# Antibody Fv design against a LexA DNA-binding domain protein

The target was a LexA repressor DNA-binding domain-containing protein from Lachnospiraceae, possibly a single domain of it.

Target sequence: MENGEKTRTEIRRFMIQYMKEHGYSPSFKEIGEAVGLKSKSSVSNHIKKMMESGMIETDGEFGTPRAIRIPGYQFVFEEK

Starting Fv: VH: QITLKESGPTLVKPTQTLTLTCTFSGFSLSTSLVGVSWIRQPPGKALEWLASIHSKDRKFYNPSLKSRLTVTKDTSKNQVVLTMTNMDPVDTATYYCARIRMSLLDYWGQGTLVTVSS VL: DIQMTQSPSSLSTSVGDRVTITCRASQDILIPLAWYQQKPGKAPKLLIYDSKILESGVASRFSGSGSGTDFTFTISSLQPEDVATYFCQQYYSNILTFGQGTKLEIK

The predicted pose of the binder on its target:
């Protein structure tokens, strides 16, 4: 597993556990802190590759997703 | 280097309140999904999760023990404190603190044996 | 609560033998399952997470498999230093639960 794939696997694990605890997606800053990435562009590039590979999905429209989906997991967001 | 160490009394009397302190280093409780968990193990028996405290003071308790447990933190001292009320001889166990990261207990203290006896 | 049932509760076998320990969840937990090793007198050590991923520094003779409700932990060739109690733990829910443990001894 290349280093980028290891990082994306760790990001996926973080997102699953974060959404279980919070009910909403983590920010790019929170992701970077969790996996040791210092730049938001590095996090963004990994997220893009994860969407391209199907590791994560969105509600169709890029930029303003209502919920992130991770195949095999179901999360609930409450809007206020 | 990540380390954790439990401290507190090793002998308490029935009905007393147990207070244990976990002093840790090498990680921060400000990071999302990072926290400290308390786990106990009666001699020769299974592990039992007691409580966890995460960033932003999010707390999780074993439901069967929740009325007896309080977990708090002091991030300036890198400490987490567990309080367990109304101790009974069946609560005799080794008490561990461990780092919890993304729900995995990846670094553990050495544990401290707490004996509850008259 | 999600209950985790391990079997066998104890096992005695020879150096070089293949060891298999099972853990069954009371409901479908997908993949969030970890295995810990606890040597006598020591704190537990994380070996495997997400059913099959080895923690860094863990020997390759250890492996895990399974998803849903049935999970398996395997030591391909038992070594003397593997004498320990092994625990599974689910983290599908925010309430962490452990299996009862399997005590492994050498004949």
């Amino acid at each position: 597993m290349e280093n980028g794939e290891k990082t994306r696997t760790e990001i996926r694990r973080f997102m699953i556990q974060y959404m279980k605890e919070h009910g909403y997606s983590p920010s790019f800053k929170e992701i970077g802190e969790a996996v040791g990435l210092k730049s938001k562009s590095s996090v963004s590039n990994h997220i893009k590759k994860m969407m391209e590979s199907g590791m994560i999905e969105t509600d169709g429209e890029f930029g303003t997703p209502r919920a992130i989906r991770i195949p095999g997991y179901q999360f609930v967001f409450e809007e206020k | 280097q990540i380390t954790l160490k439990e401290s507190g009394p090793t002998l308490v009397k029935p009905t007393q309140t147990l207070t244990l302190t976990c002093t840790f280093s090498g990680f921060s409780l400000s990071t999302s999904l990072v926290g400290v968990s308390w786990i106990r193990q009666p001699p020769g028996k299974a592990l039992e999760w007691l409580a966890s405290i995460h960033s932003k003071d999010r707390k999780f308790y074993n439901p069967s023990l929740k009325s007896r447990l309080t977990v708090t933190k002091d991030t300036s001292k890198n400490q987490v404190v567990l309080t367990m009320t109304n101790m009974d001889p069946v609560d005799t166990a080794t008490y561990y603190c461990a780092r919890i990261r993304m729900s995995l207990l990846d670094y553990w203290g050495q544990g401290t044996l707490v004996t509850v006896s008259s | 609560d999600i209950q985790m049932t391990q079997s066998p509760s104890s096992l005695s076998t020879s150096v070089g033998d293949r060891v298999t320990i099972t853990c069954r969840a009371s409901q479908d937990i997908l993949i969030p399952l970890a295995w810990y090793q606890q040597k006598p007198g020591k704190a537990p050590k994380l070996l495997i997470y997400d059913s099959k991923i080895l923690e860094s520094g863990v020997a390759s003779r250890f492996s895990g498999s399974g998803s849903g409700t049935d999970f398996t932990f395997t030591i391909s060739s038992l070594q003397p230093e593997d004498v320990a109690t092994y625990f599974c733990q689910q983290y599908y829910s925010n309430i962490l639960t452990f299996g009862q443990g399997t005590k492994l001894e050498i004949k």

The site lay along a target helix running from Glu5 to His22, and extended to Ala34 and a loop around Tyr73. Numbering is sequential along each chain and follows no antibody scheme. All structures and binding outcomes here came from computation, and none was measured. Each trial changed the best design so far, called the parent sequence, and was compared with it.

## Trial 1: heavy-chain Leu33 to Gly

Heavy-chain Leu33, in CDR-H1, rested against target Phe14, Gln17, Tyr18 and Glu21. When its change to Gly was modeled, the complex was greatly destabilized. No reliable pose emerged, suggesting that the starting interface depended on this leucine's packing.

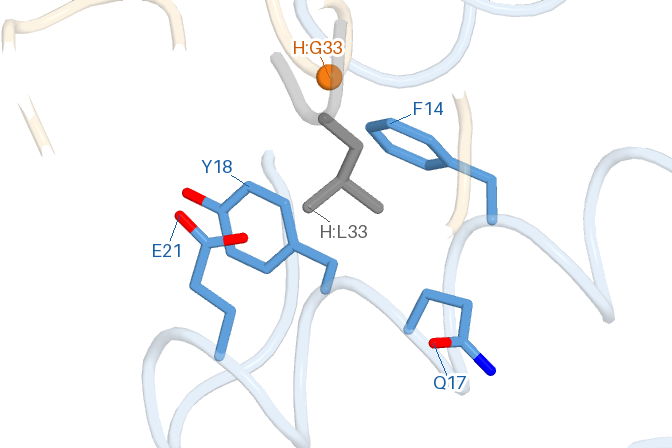
Heavy-chain Leu33 to Gly, overlaid on the parent pose, with the old residue gray, the new one orange, and target Phe14, Gln17, Tyr18 and Glu21 blue. Each close-up shows one of several predicted models, with close polar atoms joined by dashes; the text counts only contacts that most of the models share.

## Trial 2: light-chain Pro32 to Val

Light-chain Pro32, in CDR-L1, lay against target Tyr73. For predicted binding, changing it to Val was harmful. The variant could not be placed with confidence, so no contacts explained the loss.

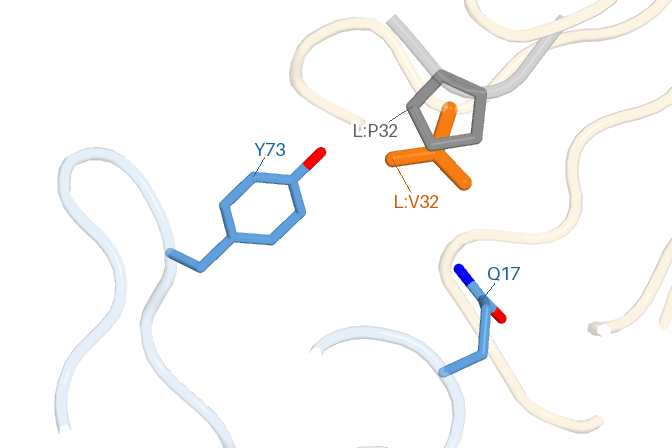
Light-chain Pro32 to Val, beside target Gln17 and Tyr73.

## Trial 3: heavy-chain Arg58 to Leu

Heavy-chain Arg58, in CDR-H2, formed a salt bridge with target Glu21, hydrogen-bonded to its backbone, and leaned on both Glu21 and His22. The Leu variant was predicted to bind much less strongly. Its pose was uncertain, plausibly because leucine offers neither the charge nor the hydrogen-bond donors of arginine.

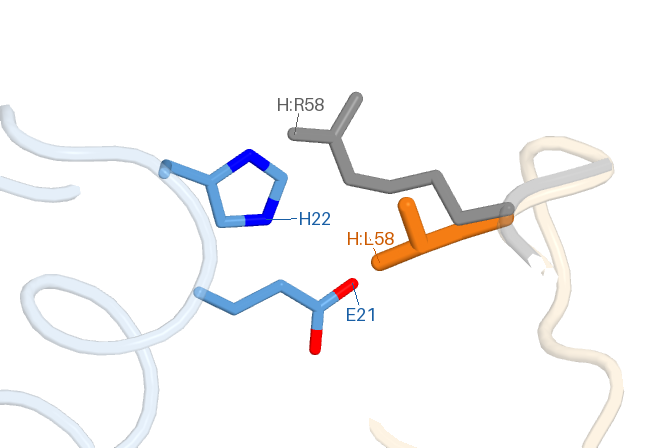
Heavy-chain Arg58 to Leu, overlaid on the parent pose near target Glu21 and His22.

## Trial 4: heavy-chain Arg101 to Asn

Heavy-chain Arg101, in CDR-H3, paired with target Glu10 and hydrogen-bonded to the Ala34 backbone, but sat near the like charge of target Arg13. With Asn there, modeled binding got much worse. No dependable pose was found. The arginine's bonds probably outweighed any repulsion.

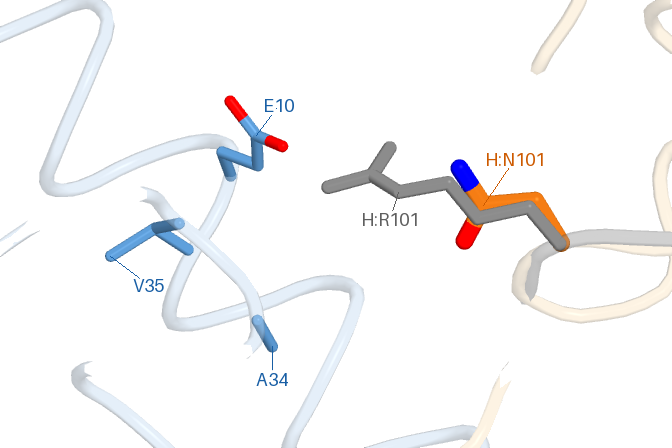
Heavy-chain Arg101 to Asn, overlaid on the parent pose near target Glu10, Ala34 and Val35.

## Trial 5: light-chain Pro32 to Glu

Light-chain Pro32, still against target Tyr73, was changed to Glu. In the model, the complex was stabilized, and Glu32 entered the parent sequence. It kept the Tyr73 contact, hydrogen-bonded to target Gln17 and formed a salt bridge with Lys20. Heavy-chain Arg101 also no longer sat close to target Arg13. A carboxylate apparently suited this basic patch in a way that proline and valine could not.

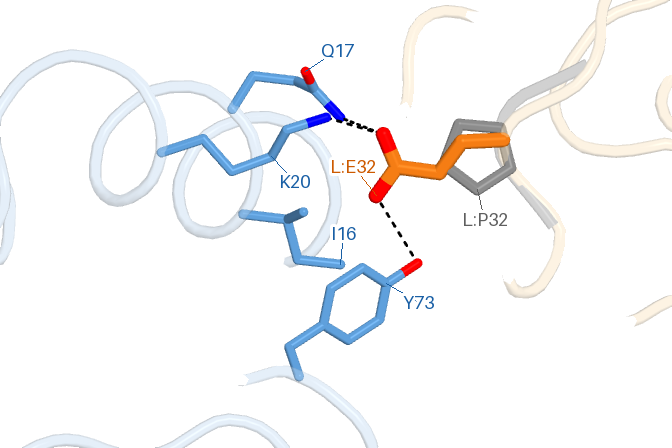
Light-chain Pro32 to Glu, among target Ile16, Gln17, Lys20 and Tyr73.

## Trial 6: heavy-chain His54 to Tyr

Heavy-chain His54, in CDR-H2, touched and hydrogen-bonded to target Glu21. The change to Tyr was harmful to computed binding. Tyrosine only grazed target Gln17 and Glu21, and heavy-chain Ser32 lost its contacts with target Tyr18 and Glu30. The larger ring probably could not reproduce histidine's hydrogen-bond geometry.

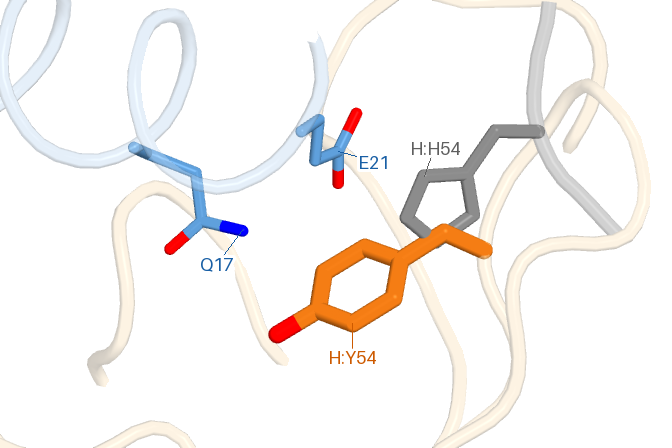
Heavy-chain His54 to Tyr, beside target Gln17 and Glu21.

## Trial 7: heavy-chain Leu33 to Gly

Heavy-chain Leu33 still contacted target Phe14, Gln17, Tyr18 and Glu21, now in a parent carrying light-chain Glu32. This Gly variant was predicted to bind more strongly, and it became the parent sequence.

Glycine made little contact, but the pose shifted. Heavy-chain His54 gained a hydrogen bond to target Gln17, heavy-chain Met102 reached Ala34, and light-chain Leu30 reached Gly72, while heavy-chain Ser32 and Arg58 gave up hydrogen bonds. Given the opposite result in trial 1, Glu32 may have anchored the Fv well enough for it to resettle without the leucine.

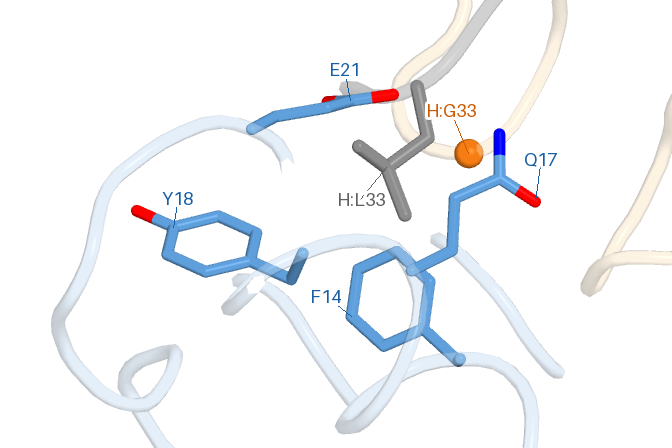
Heavy-chain Leu33 to Gly, facing target Phe14, Gln17, Tyr18 and Glu21.

## Trial 8: heavy-chain His54 to Tyr

In the shifted pose, heavy-chain His54 touched and hydrogen-bonded to target Gln17 and Glu21. With the change to Tyr, predicted binding got worse. Tyrosine lay against both residues but bonded to neither, again suggesting that the hydrogen bonds mattered here.

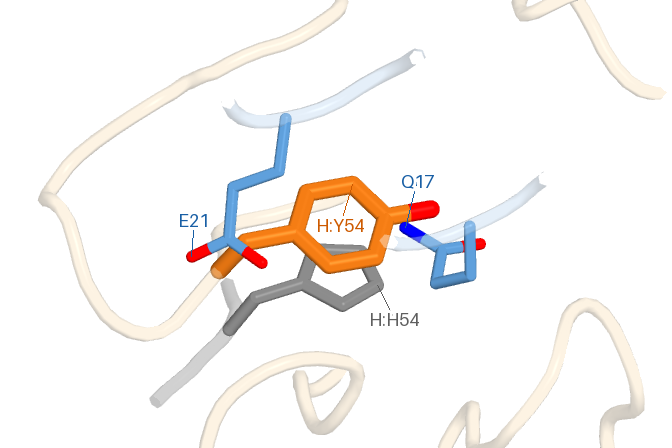
Heavy-chain His54 to Tyr, with target Gln17 and Glu21.

## Trial 9: light-chain Asp50 to Gln

Light-chain Asp50, in CDR-L2, sat against target Arg13 in a salt bridge. When Gln was modeled there, the complex was strongly destabilized. Glutamine merely brushed target Thr9, Arg12 and Arg13, and heavy-chain Arg101 was again close to Arg13. Removing the acid probably left that target charge poorly compensated.

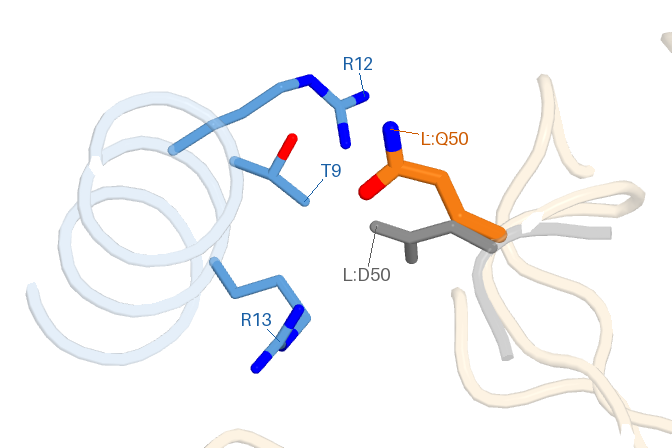
Light-chain Asp50 to Gln, near target Thr9, Arg12 and Arg13.

## Trial 10: heavy-chain Ser32 to Tyr

Heavy-chain Ser32, in CDR-H1, touched target Phe14. For predicted binding, changing it to Tyr was very harmful. The ring spread across target Phe14, Tyr18, Glu21 and His22 and hydrogen-bonded to Glu21, but heavy-chain His54 lost its bonds to Gln17 and Glu21. The added contacts seemed to displace more valuable ones.

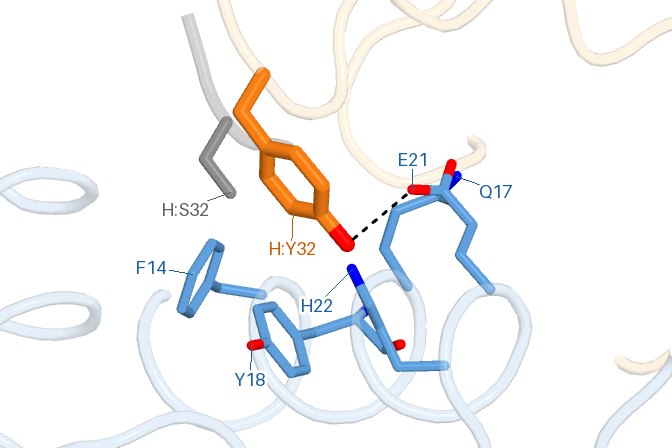
Heavy-chain Ser32 to Tyr, with target Phe14, Gln17, Tyr18, Glu21 and His22.

## Trial 11: heavy-chain Ser32 to Val and Phe60 to Gln

Heavy-chain Ser32, against target Phe14, became Val, and heavy-chain Phe60, a CDR-H2 residue skimming target Lys20, became Gln. The variant was predicted to bind about as strongly, and neither change was kept. Val32 retained the Phe14 contact, while Gln60 had no lasting partner. Both changes may have been tolerated, though opposing effects could have canceled.

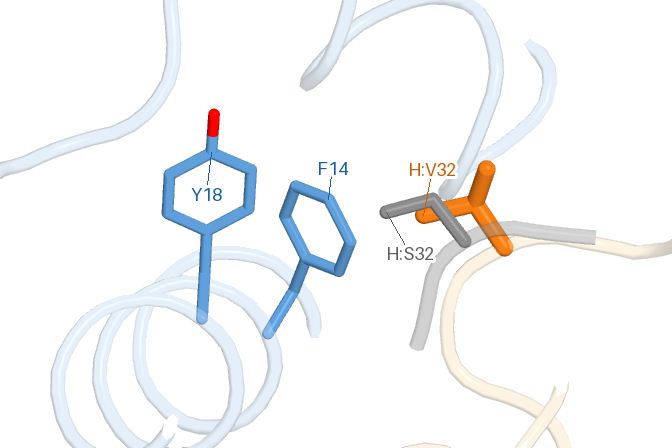
Heavy-chain Ser32 to Val, beside target Phe14 and Tyr18.

## Trial 12: light-chain Ile31 to Ala

Light-chain Ile31, in CDR-L1, rested on target Arg12. With Ala in its place, computed binding got much worse. Alanine made no stable target contact, and heavy-chain Met102 lost its backbone hydrogen bond to target Arg13. Isoleucine's bulk probably helped seat the helix against both chains.

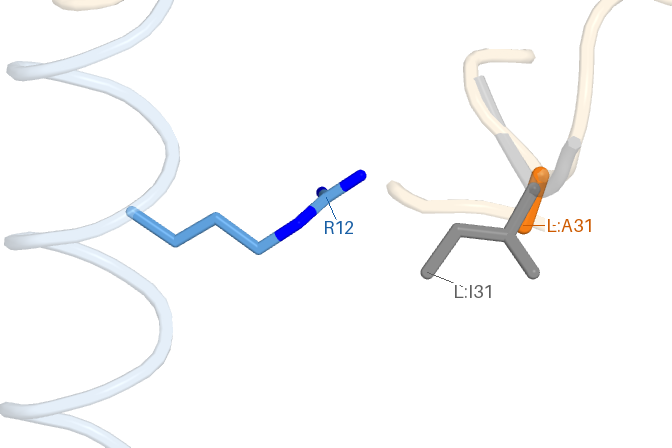
Light-chain Ile31 to Ala, next to target Arg12.

## Trial 13: heavy-chain Ser103 to Leu and light-chain Ile53 to Phe

Heavy-chain Ser103, in CDR-H3, scarcely reached target Arg13, Ile16 and Gln17, and light-chain Ile53, in CDR-L2, touched target Met1 and Thr9. When they were modeled as Leu and Phe, respectively, the complex was stabilized. Both changes joined the parent sequence.

Leu103 packed against target Arg13, Ile16 and Gln17, and Phe53 covered Glu5, Lys6 and Thr9. New hydrogen bonds linked heavy-chain Arg58 to the target Lys20 backbone and light-chain Asp50 to Thr9. Fuller packing along the helix was the likely reason, but neither change could be credited alone.

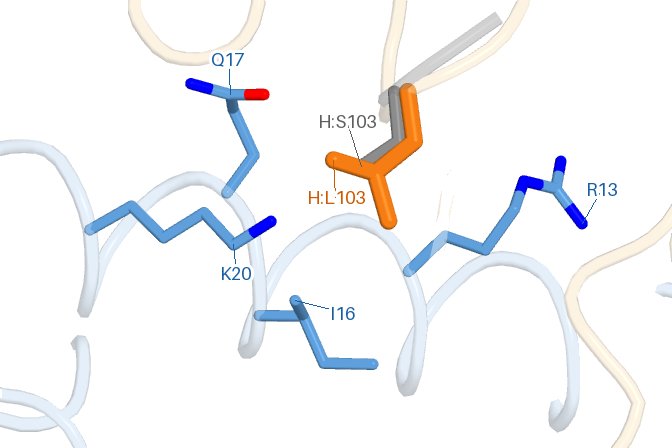
Heavy-chain Ser103 to Leu, facing target Arg13, Ile16, Gln17 and Lys20.

## Trial 14: heavy-chain Leu103 to Tyr

Heavy-chain Leu103 lay across target Arg13, Ile16 and Gln17. For predicted binding, the change to Tyr was essentially inconsequential, and Leu stayed. Tyrosine held Ile16 and Gln17 but not Arg13, suggesting that another large side chain could fill this space adequately.

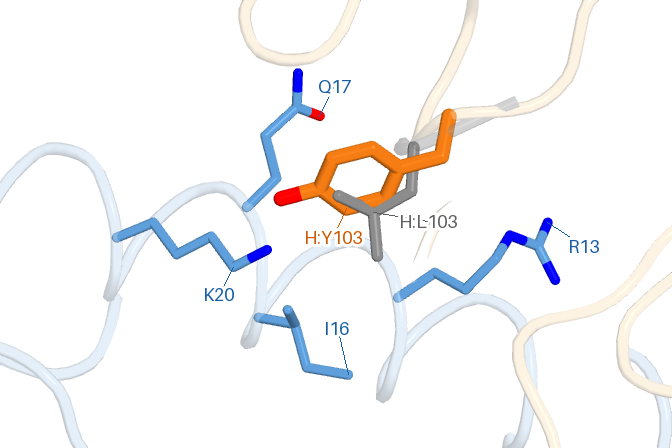
Heavy-chain Leu103 to Tyr, with target Arg13, Ile16, Gln17 and Lys20.

## Trial 15: light-chain Glu32 to Lys

Light-chain Glu32 by now formed its salt bridge with target Arg12, and both touched and hydrogen-bonded to Tyr73. The Lys variant was predicted to bind far less strongly. It had no trustworthy pose, probably because the reversed charge repelled this basic part of the target.

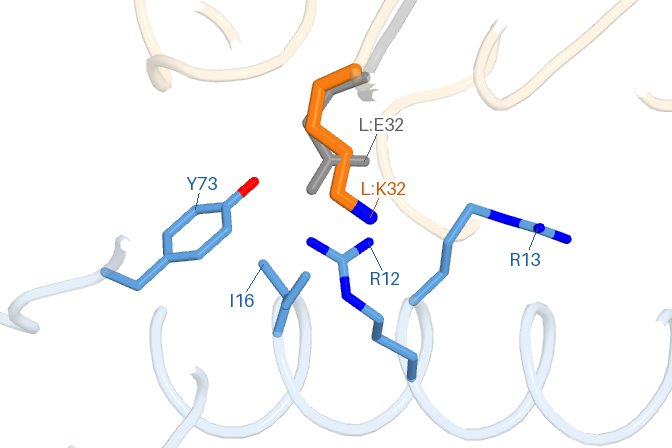
Light-chain Glu32 to Lys, overlaid on the parent pose near target Arg12, Arg13, Ile16 and Tyr73.

## Trial 16: light-chain Leu54 to Tyr

Light-chain Leu54, in CDR-L2, hydrogen-bonded through its backbone to target Lys6. With the change to Tyr, modeled binding stayed about where it was, and Leu was retained. The bond persisted, presumably because it did not depend on the side chain.

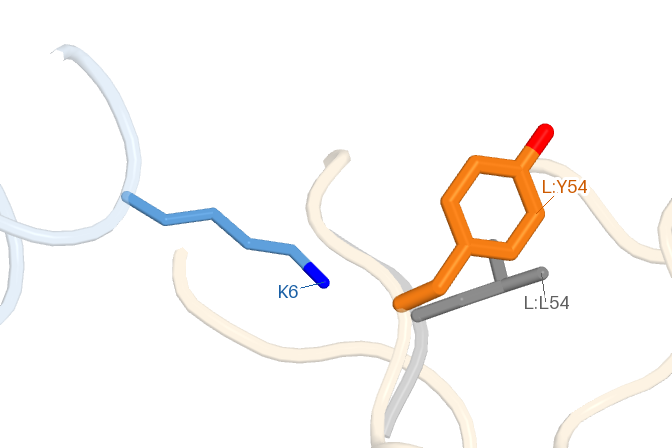
Light-chain Leu54 to Tyr, beside target Lys6.

## Trial 17: heavy-chain Leu103 to Gly

Heavy-chain Leu103, against target Arg13, Ile16 and Gln17, was changed to Gly. The modeled complex was greatly destabilized. Glycine kept only a faint contact with Gln17, and heavy-chain Arg101 came near target Arg13. Together with the Tyr result, this suggested that bulk was useful here, although glycine may also have loosened the loop.

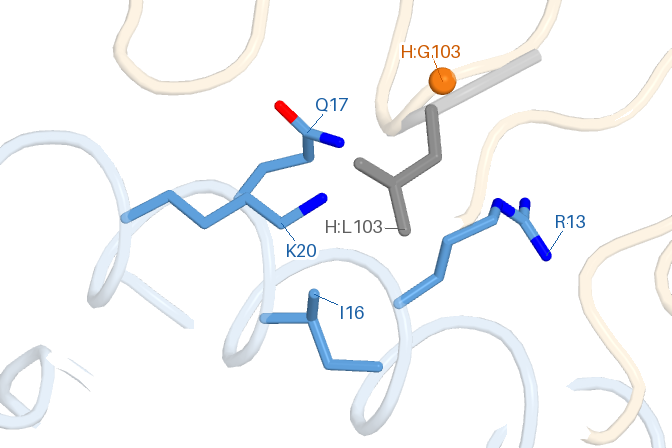
Heavy-chain Leu103 to Gly, near target Arg13, Ile16, Gln17 and Lys20.

## Trial 18: light-chain Tyr91 to Leu

Light-chain Tyr91, in CDR-L3, made only glancing contact with target Arg13, Lys20 and Tyr73. For computed binding, changing it to Leu was very harmful. Leucine packed against Arg13 and bonded to it through its own backbone, but heavy-chain Leu103 and light-chain Tyr49 lost Arg13, and heavy-chain Met102 lost target Ala34. The tyrosine may have been holding neighboring binder residues in position.

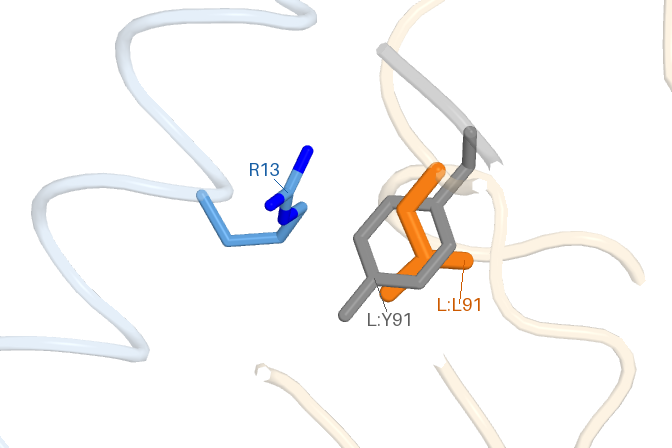
Light-chain Tyr91 to Leu, next to target Arg13.

## The resulting design

The best design came from trial 13. It carried heavy-chain Leu33 to Gly and Ser103 to Leu, with light-chain Pro32 to Glu and Ile53 to Phe. It was predicted to be far better than the starting Fv, and its interface was modeled with confidence.

Final Fv: VH: QITLKESGPTLVKPTQTLTLTCTFSGFSLSTSGVGVSWIRQPPGKALEWLASIHSKDRKFYNPSLKSRLTVTKDTSKNQVVLTMTNMDPVDTATYYCARIRMLLLDYWGQGTLVTVSS VL: DIQMTQSPSSLSTSVGDRVTITCRASQDILIELAWYQQKPGKAPKLLIYDSKFLESGVASRFSGSGSGTDFTFTISSLQPEDVATYFCQQYYSNILTFGQGTKLEIK

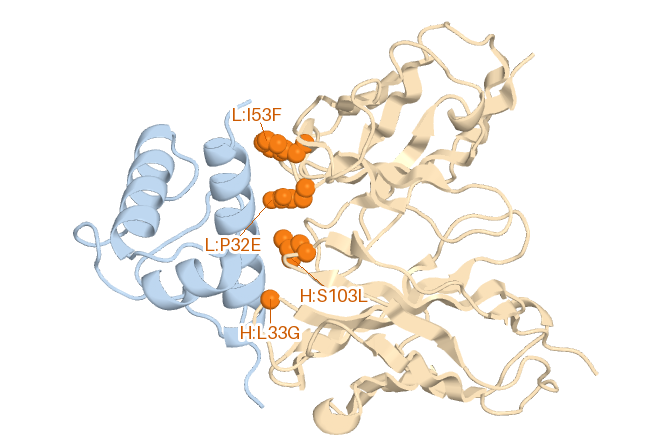
The whole final complex, with the target pale blue, the binder pale orange, and side chains that differ from the start as orange spheres.

## What this target wants from a binder

The predictions favored complementary charges along the target helix. Acids at light-chain positions 32 and 50 met target Arg12 and Arg13, while arginines at heavy-chain positions 101 and 58 lay by target Glu10 and Glu21 and hydrogen-bonded to the target backbone. At heavy-chain position 54, histidine was preferred to tyrosine, apparently for its hydrogen bonding.

They also favored substantial side chains for packing: Leu or Tyr at heavy-chain position 103 over target Ile16 and Gln17, light-chain Ile31 against Arg12, and light-chain Tyr91 as a probable support. Heavy-chain Met102 and light-chain Phe53 covered more of the helix, though neither was tested alone.

The changes to avoid, by these predictions, were neutralizing or reversing the paired charges, shrinking the tested packing residues, and placing a large ring at heavy-chain position 32. Glycine at heavy-chain position 33 was favored only once light-chain Glu32 was present, so it should be carried together with that acid.